# Tuning a minibinder against a bacterial UBC core domain

The target is a bacterial protein containing a UBC core domain. Its site combines helices and neighbouring loops, with hydrophobic side chains among charged and polar ones. The starting design is a 69-residue minibinder that meets this site with its first two helices. Every structure and binding outcome here is computed, and none is measured.

Target sequence: MTPEVEIAIAELKQVFAEHKIDVDPEDQGGAYVVVHDLGIGERYTPSQTWVGFTINFQYPRSDVYPHFIDPDIHRFDGAGFGQGISGPINWHNRNAIQISRRSNHWNPTHDTAAIKLLKVLEWIRKQ

Starting binder: DDEEEDKKIFTRAVAYAAYRQIKKSGKKLTVERVLKKALKYARYFGMNINNFNEKDIEEVIKKILKKDQ

Predicted structure:
Amino acid sequence: MTPEVEIAIAELKQVFAEHKIDVDPEDQGGAYVVVHDLGIGERYTPSQTWVGFTINFQYPRSDVYPHFIDPDIHRFDGAGFGQGISGPINWHNRNAIQISRRSNHWNPTHDTAAIKLLKVLEWIRKQ
Amino acid sequence: DDEEEDKKIFTRAVAYAAYRQIKKSGKKLTVERVLKKALKYARYFGMNINNFNEKDIEEVIKKILKKDQ
């Protein structure tokens, strides 16, 4: 992993300290990351999911997206998912639903993988 | 319950982001300087979790700086 990706992993572990985090190095210097047992709100059943994402070797120059969640997640009201959610798809040997939330103004100086994950979680909860 | 967890995660996220930026800048790491940056991040990032508490952020920063020093 690149030094910048290692810093991102350390920050994720500090920020999401109560959650198990799986990390697999990616061949070019990035990482595959899974953060477990994240709450996505009462609009969904189950209301918790793992969230997976790849940190690209160019991070922090690159945005962190898409994200992936447990494909068994459903809206409890039976409605379909809205725009930006697709699948199922295979990601890093996992069957998953893809969440595509590209940042409009990714700022390499300020934006972090941990903050991005929080933004995606807040977005999921509103859908 | 979930709201309280989100608040803790957000508090740590802005505190660590601010700490890293101040450390990278080479400026002296003080609670006041890191807190000022963290509050800017909280306002920038926390549109949907604007229930952050300045004192909670400050306490996380104090813990970070204690371990660093």
């Amino acid at each position: 992993m690149t030094p910048e990706v290692e810093i991102a992993i350390a920050e994720l572990k500090q920020v999401f300290a109560e959650h198990k985090i799986d990390v697999d190095p990616e061949d070019q210097g990035g990482a595959y990351v899974v953060v477990h047992d994240l709450g996505i709100g009462e609009r969904y059943t189950p209301s918790q999911t793992w969230v997976g994402f790849t940190i690209n070797f160019q991070y922090p120059r690159s945005d962190v997206y898409p994200h992936f969640i447990d494909p068994d997640i459903h809206r409890f009201d039976g409605a379909g998912f809205g725009q930006g959610i697709s699948g199922p798809i295979n990601w890093h040997n996992r069957n998953a639903i893809q969440i595509s939330r590209r940042s409009n103004h990714w700022n390499p100086t300020h934006d972090t993988a941990a903050i991005k994950l929080l933004k995606v979680l807040e977005w999921i909860r509103k859908q | 319950d979930d709201e309280e967890e989100d608040k803790k995660i957000f508090t740590r996220a802005v505190a660590y982001a601010a700490y890293r930026q101040i450390k990278k800048s080479g400026k002296k790491l003080t609670v006041e300087r890191v807190l000022k940056k963290a509050l800017k991040y909280a306002r920038y990032f926390g549109m949907n979790i604007n229930n952050f508490n300045e004192k909670d952020i400050e306490e996380v920063i104090k813990k970070i700086l204690k371990k660093d020093q």

Each trial changes binder residues in the best design so far, the incumbent. The residues they touch belong to the target.

Trial 1. Ala13 to Val and Phe45 to Leu alter both helices. In helix 1, Ala13 rests on the target's Val15 and Ile115; in helix 2, Phe45 lies against His110, Ile115 and Lys119. The variant is expected to bind less avidly than the incumbent. Val13 keeps alanine's partners, but Leu45 retains only Ile115, so losing the ring's reach may be part of the cost.

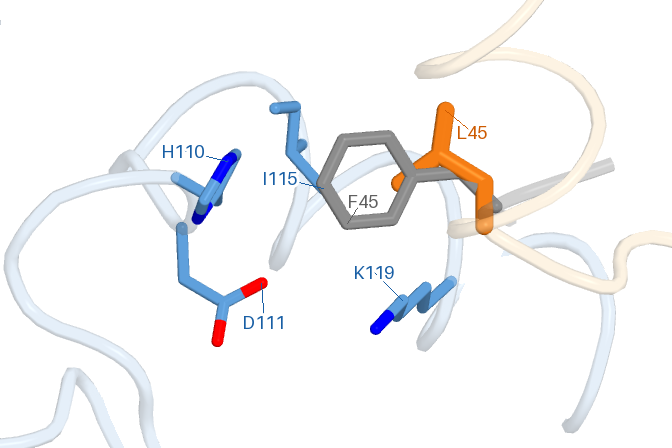
Phe45 to Leu near target His110, Ile115 and Lys119, with the old side chain gray, the new one orange and target residues blue. These views use one predicted model apiece and draw its polar contacts as dashes; only those that persist from model to model count as bonds in the text.

Trial 2. Glu5 to Arg, Ile9 to Glu and Phe10 to Leu all fall in helix 1. Glu5 hydrogen-bonds to target His19, Ile9 touches Phe16 and Leu118, and Phe10 also meets Leu118. The changes are predicted to weaken binding. Arg5 and Leu10 keep the old partners. Glu9 touches Val15 and Phe16 and bonds to His19, but leaves Leu118 and sits near Glu18, which probably repels it.

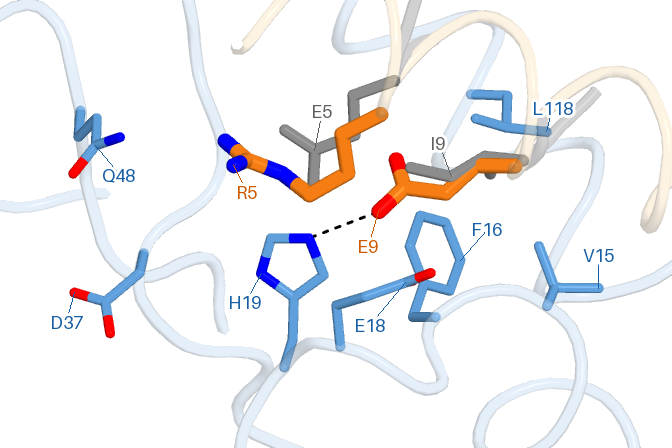
Ile9 to Glu and Glu5 to Arg near target Val15, Phe16, Glu18 and His19.

Trial 3. Ala13 to His and Phe45 to Gln replace two partners of target Ile115, while Ile49 to Phe changes a loop residue that grazes Glu122. Assessed for binding, the variant is predicted to hold less strongly than the incumbent. Its placement is uncertain, leaving no contacts to explain why.

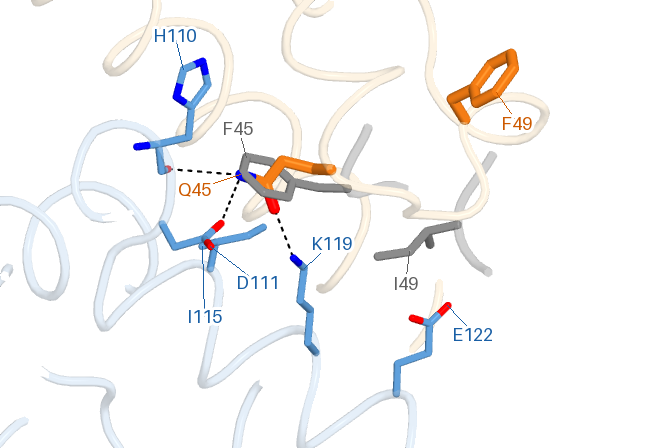
Phe45 to Gln and Ile49 to Phe with target His110, Ile115, Lys119 and Glu122.

Trial 4. Arg20 to Leu, in helix 1, replaces a side chain that forms a salt bridge with target Glu11. This binder is expected to bind far less avidly than the incumbent. No reliable bound arrangement emerges. Leucine cannot pair with a carboxylate, though that may be only part of the explanation.

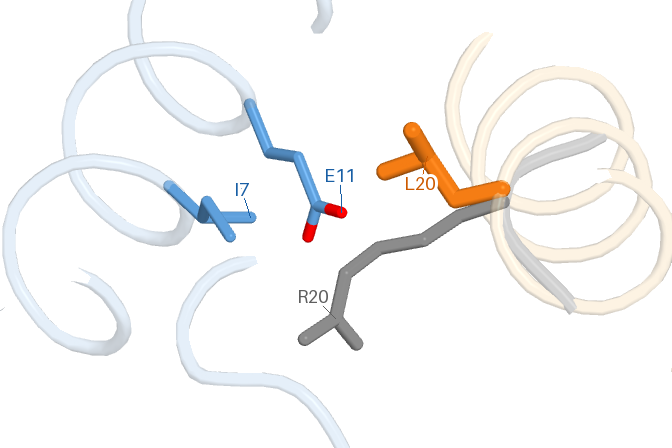
Arg20 to Leu, laid onto the earlier design's pose, near target Ile7 and Glu11.

Trial 5. Glu5 to Leu, Ile9 to Met and Arg20 to Ala change the partners of target His19, the Phe16 and Leu118 patch, and Glu11, respectively. The set leaves predicted binding about as it is, and the incumbent stays. Leu5 and Ala20 hardly reach the target, and Phe10 loses Leu118, but Met9 adds Val15. Either the other changes compensate or the Glu11 salt bridge is dispensable.

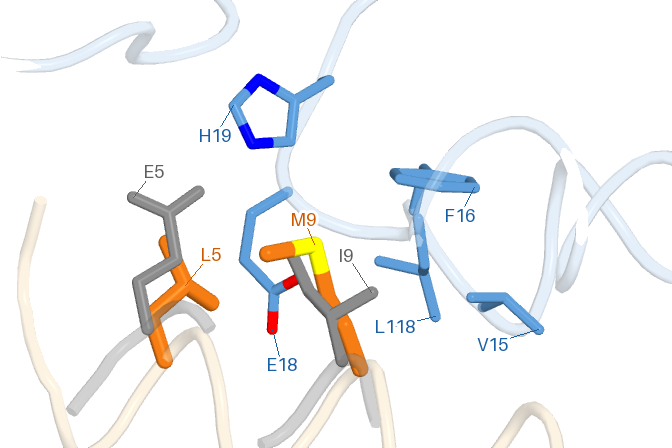
Ile9 to Met and Glu5 to Leu near target Val15, Phe16, His19 and Leu118.

Trial 6. Arg12 to Phe and Gln21 to His, in helix 1, accompany Ile49 to Phe. Arg12 hydrogen-bonds to the backbone of target Gln14 and Val15, leans on Val15 and pairs with Glu18. Gln21 only brushes Thr109, as Ile49 does Glu122. The variant's computed binding is far weaker than the incumbent's. It cannot be placed with confidence, but Arg12 has the most to lose.

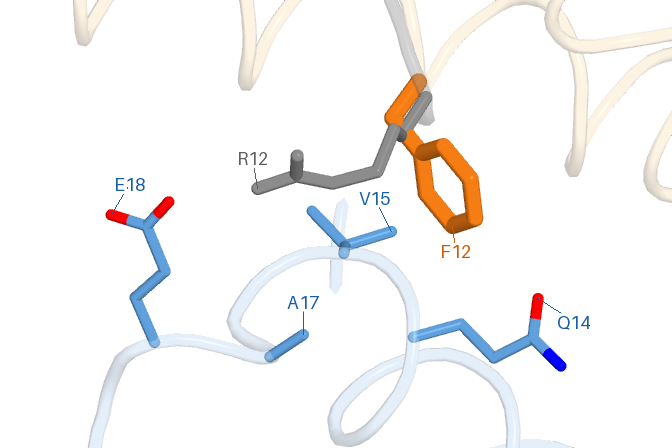
Arg12 to Phe with target Gln14, Val15 and Glu18.

Trial 7. Arg12 to Asn, alone, puts a short, neutral amide in the position facing target Gln14, Val15 and Glu18. The binder is expected to bind far less avidly than the incumbent. Its position on the target is unresolved. Polarity alone seems insufficient here, perhaps because asparagine lacks arginine's reach and charge.

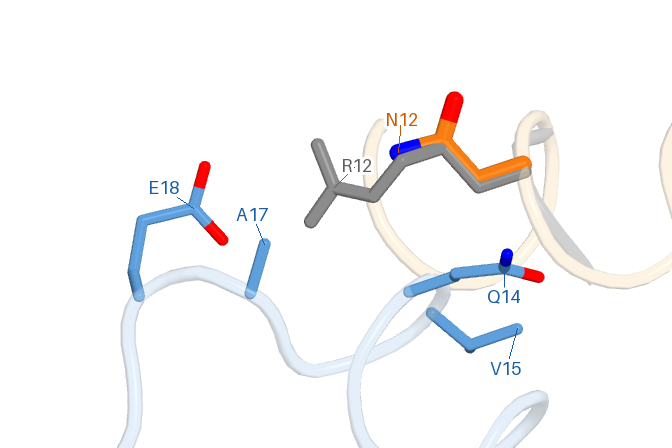
Arg12 to Asn, laid onto the earlier design's pose, near target Gln14, Val15 and Glu18.

Trial 8. Arg12 to Leu makes that same partner of target Val15 and Glu18 purely hydrophobic. The change is predicted to weaken binding greatly, again without a dependable complex. Leucine could in principle cover Val15, so the result suggests that arginine's polar tip matters.

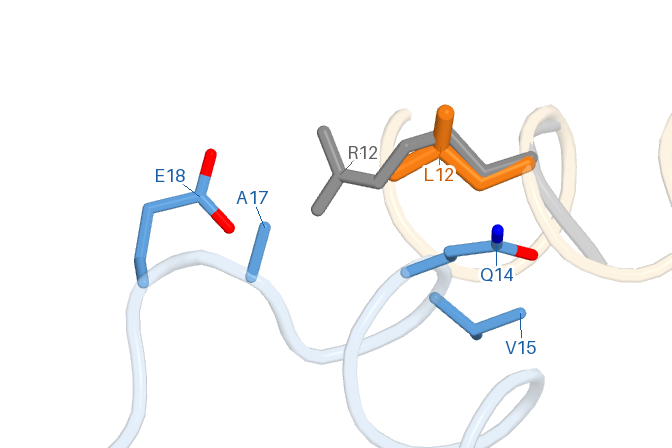
Arg12 to Leu, laid onto the earlier design's pose, near target Gln14, Val15 and Glu18.

Trial 9. Phe45 to His and Asn48 to Glu alter helix 2. Phe45 covers target His110, Ile115 and Lys119, while Asn48 touches Glu122 and hydrogen-bonds to Lys126. The variant is modelled to bind far more strongly and becomes the incumbent. His45 keeps the ring's partners, adds Asp111, and hydrogen-bonds to Lys119 and the His110 backbone. Glu48 only skims Glu122, and binder Asp6 gains contact with Leu118. A ring that also makes hydrogen bonds plausibly suits this partly polar patch, though neither change is tested alone.

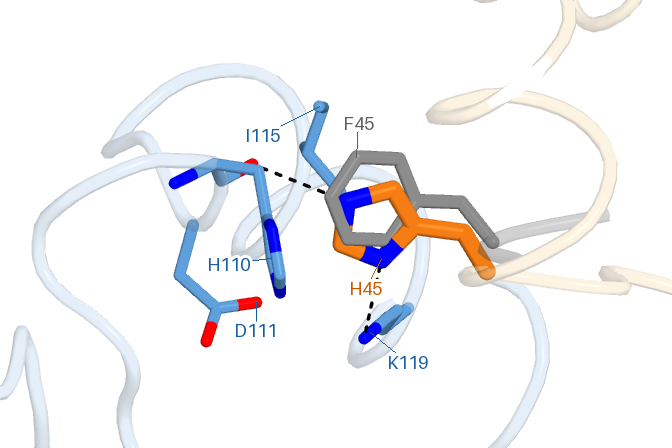
Phe45 to His among target His110, Asp111, Ile115 and Lys119.

Trial 10. Ala17 to His enlarges a helix 1 residue that scarcely reaches target Thr112. The binder is expected to bind more avidly than the incumbent, and the change is kept. His17 settles against Thr112 and hydrogen-bonds to the Thr109 backbone, apparently bridging a gap to that loop. Elsewhere, binder Arg20 replaces Tyr16 in bonding to target Gln14, and His45 loses its packing against His110.

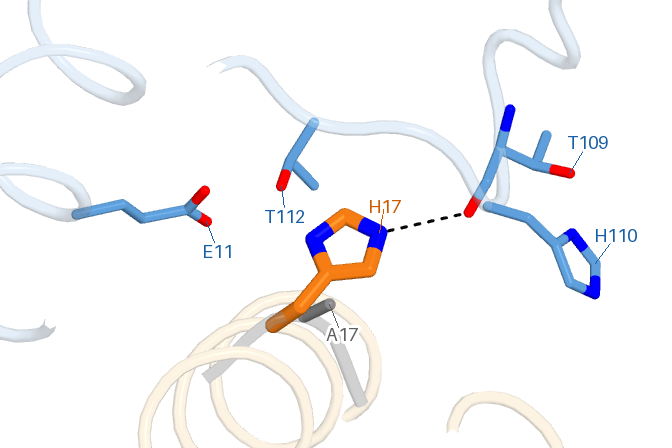
Ala17 to His near target Glu11, Thr109 and Thr112.

Trial 11. Arg12 to Lys comes with Ile49 to Met. Arg12 still holds target Gln14, Val15 and Glu18, and Ile49 now rests on Leu118 and Lys119. This variant is computed to bind less strongly than the incumbent. Lys12 touches Val15 but makes neither the backbone bonds nor the salt bridge, and Met49 keeps only Leu118. Positive charge alone seems not to replace arginine's branched tip, although Met49 may share the blame.

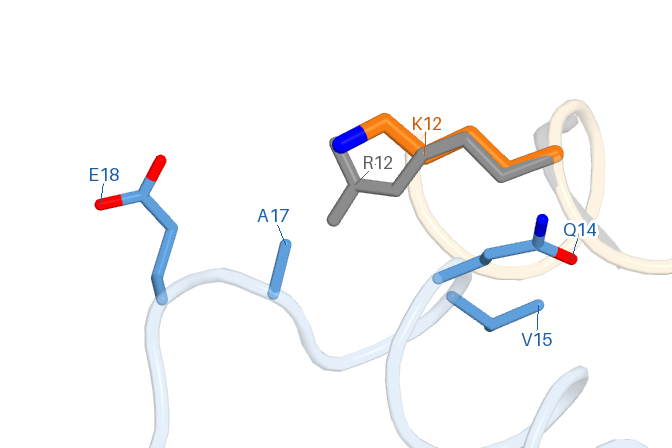
Arg12 to Lys near target Gln14, Val15 and Glu18.

Trial 12. Asp2 to Phe, Ile9 to Val and Phe10 to Tyr alter helix 1. Asp2 lightly touches target Gly39, Ile40, Gly41 and Arg125; Ile9 meets Val15, Phe16 and Leu118; Phe10 meets Leu118. Together the changes sharply weaken predicted binding. Val9 and Tyr10 keep those partners, Phe2 grazes Arg125, and binder Asp6 leaves Leu118 and the like-charged Glu122. These small shifts do not explain so large a drop.

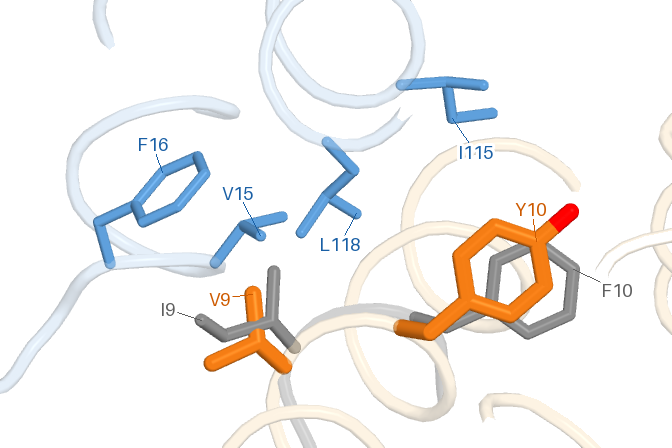
Ile9 to Val and Phe10 to Tyr near target Val15, Phe16, Ile115 and Leu118.

Trial 13. Ile9 to Tyr joins two helix 2 changes, Tyr41 to Leu and Met47 to Pro. Ile9 sits on target Val15, Phe16 and Leu118, Tyr41 touches His110, and Met47 has no lasting contact. The binder is expected to bind more avidly than the incumbent, and all three changes carry forward. Tyr9 keeps the hydrophobic partners and also touches and hydrogen-bonds to His19. Leu41 retains His110, while Pro47 makes no steady contact. Binder Lys8 now pairs with Glu18, and His17 bonds to Glu11. The added polar contacts may explain the gain, but no single change can claim it.

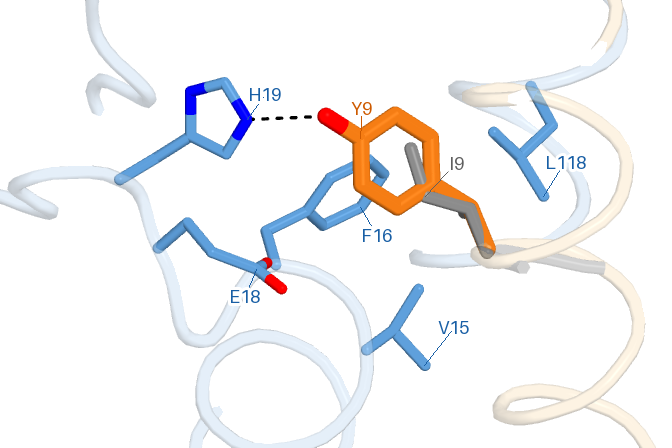
Ile9 to Tyr near target Val15, Phe16, His19 and Leu118.

Trial 14. Tyr9 to Asp, Arg12 to Met and Tyr44 to Leu come together. Tyr9 spans the hydrophobic patch and target His19, Arg12 holds Val15 and Glu18, and Tyr44, in helix 2, lies against Asn107 and His110. The variant's modelled binding is far weaker than the incumbent's. With no trustworthy placement, likely causes are a charge facing the hydrophobic patch and the loss of arginine.

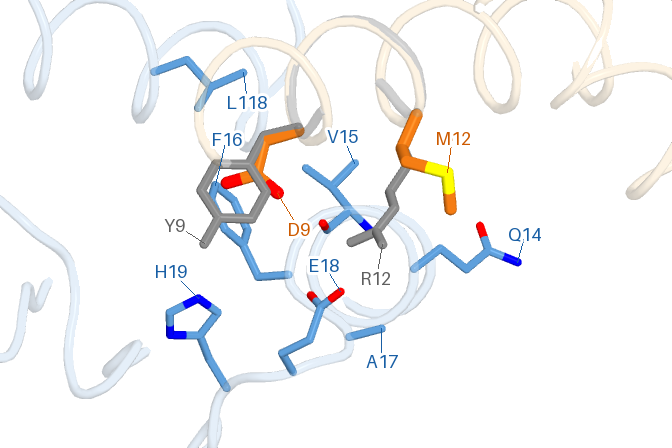
Tyr9 to Asp and Arg12 to Met, laid onto the earlier design's pose, near target Val15, Phe16, Glu18 and His19.

Trial 15. Asp6 to Tyr and Lys8 to Pro replace helix 1 residues that form salt bridges with target Arg125 and Glu18, respectively; Tyr44 to Val shortens the partner of Asn107 and His110. The binder is expected to bind about as avidly as the incumbent, which stays. Tyr6 bonds to the Gly39 backbone and lies against Gly39, Leu121, Glu122 and Arg125. Pro8 has no stable contact, and Val44 keeps only His110. New packing may offset the lost charge pairs.

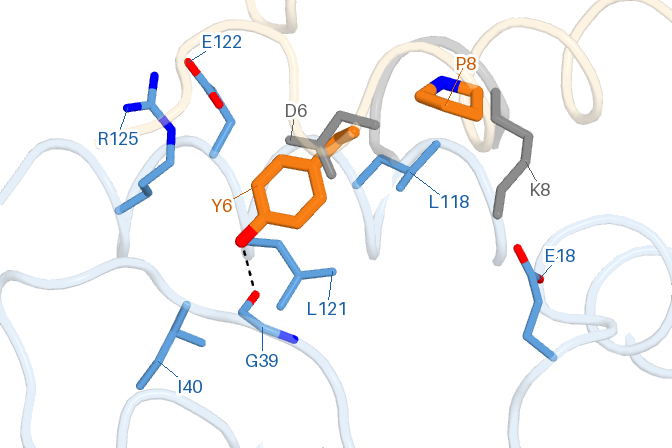
Asp6 to Tyr and Lys8 to Pro near target Glu18, Gly39, Glu122 and Arg125.

Trial 16. Arg20 to Lys changes a residue that now rests on target Glu11, pairs with its charge and hydrogen-bonds to Gln14. The change is predicted to weaken binding. Lys20 touches only Ile7, suggesting that side-chain shape matters here beyond charge.

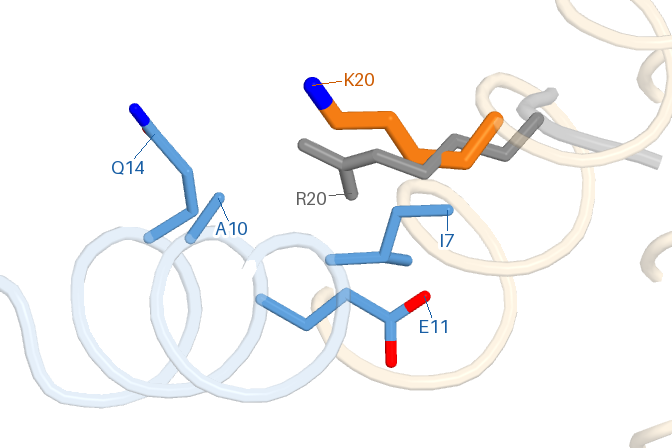
Arg20 to Lys near target Ile7, Glu11 and Gln14.

Trial 17. Arg20 to Tyr replaces that same partner of target Glu11 and Gln14, while Glu48 to Asp shortens a residue now paired with Lys119. The variant is computed to bind about as strongly as the incumbent and is not kept. Tyr20 lies across Ile7, Ala10 and Glu11, and Asp48 preserves its salt bridge. Binder Tyr16 gains a bond to Gln14, while Phe10 loses Leu118. Broad ring packing may stand in for arginine's polar contacts.

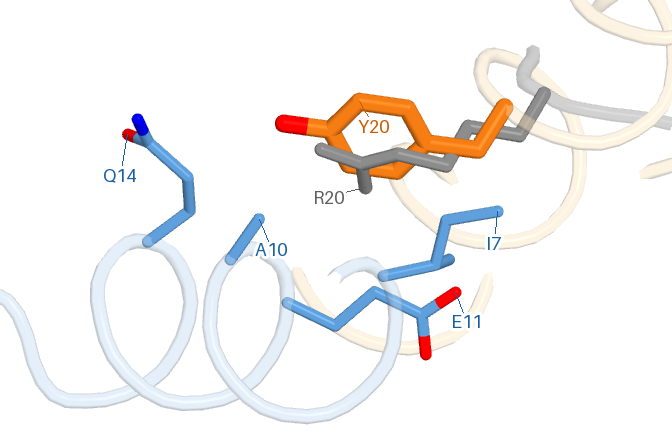
Arg20 to Tyr near target Ile7, Ala10, Glu11 and Gln14.

The best design comes from trial 13 and carries Ile9 to Tyr, Ala17 to His, Tyr41 to Leu, Phe45 to His, Met47 to Pro and Asn48 to Glu. It is predicted to bind far better than the start, with a confidently modelled interface.

Final binder: DDEEEDKKYFTRAVAYHAYRQIKKSGKKLTVERVLKKALKLARYHGPEINNFNEKDIEEVIKKILKKDQ

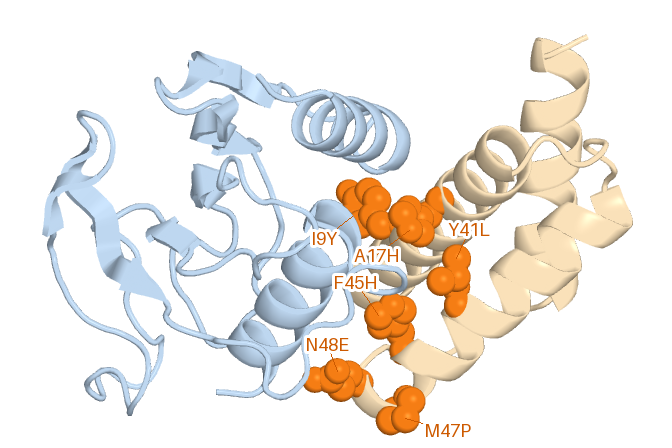
The final complex, with the target pale blue, the binder pale orange and side chains that differ from the start as orange spheres.

Against this target, the predictions favor side chains that combine packing with hydrogen bonding. In binder helix 1, that means arginine at 12 for target Glu18 and the Val15 backbone, and histidine at 17 for the Thr109 loop. Tyrosine at 9, spanning the hydrophobic patch and His19, and histidine at 45 in helix 2, between His110 and Lys119, fit the same pattern, though both arrive with other changes. Alanine at 13 and phenylalanine at 10 supply hydrophobic contact, and either acid at 48 can pair with Lys119. Position 20 favors arginine over lysine or leucine, yet tolerates alanine or tyrosine alongside other changes. The predictions argue most clearly against replacing Arg12 and, on the evidence of combined changes only, against acids at 9, larger residues at 13 and losing the ring at 45.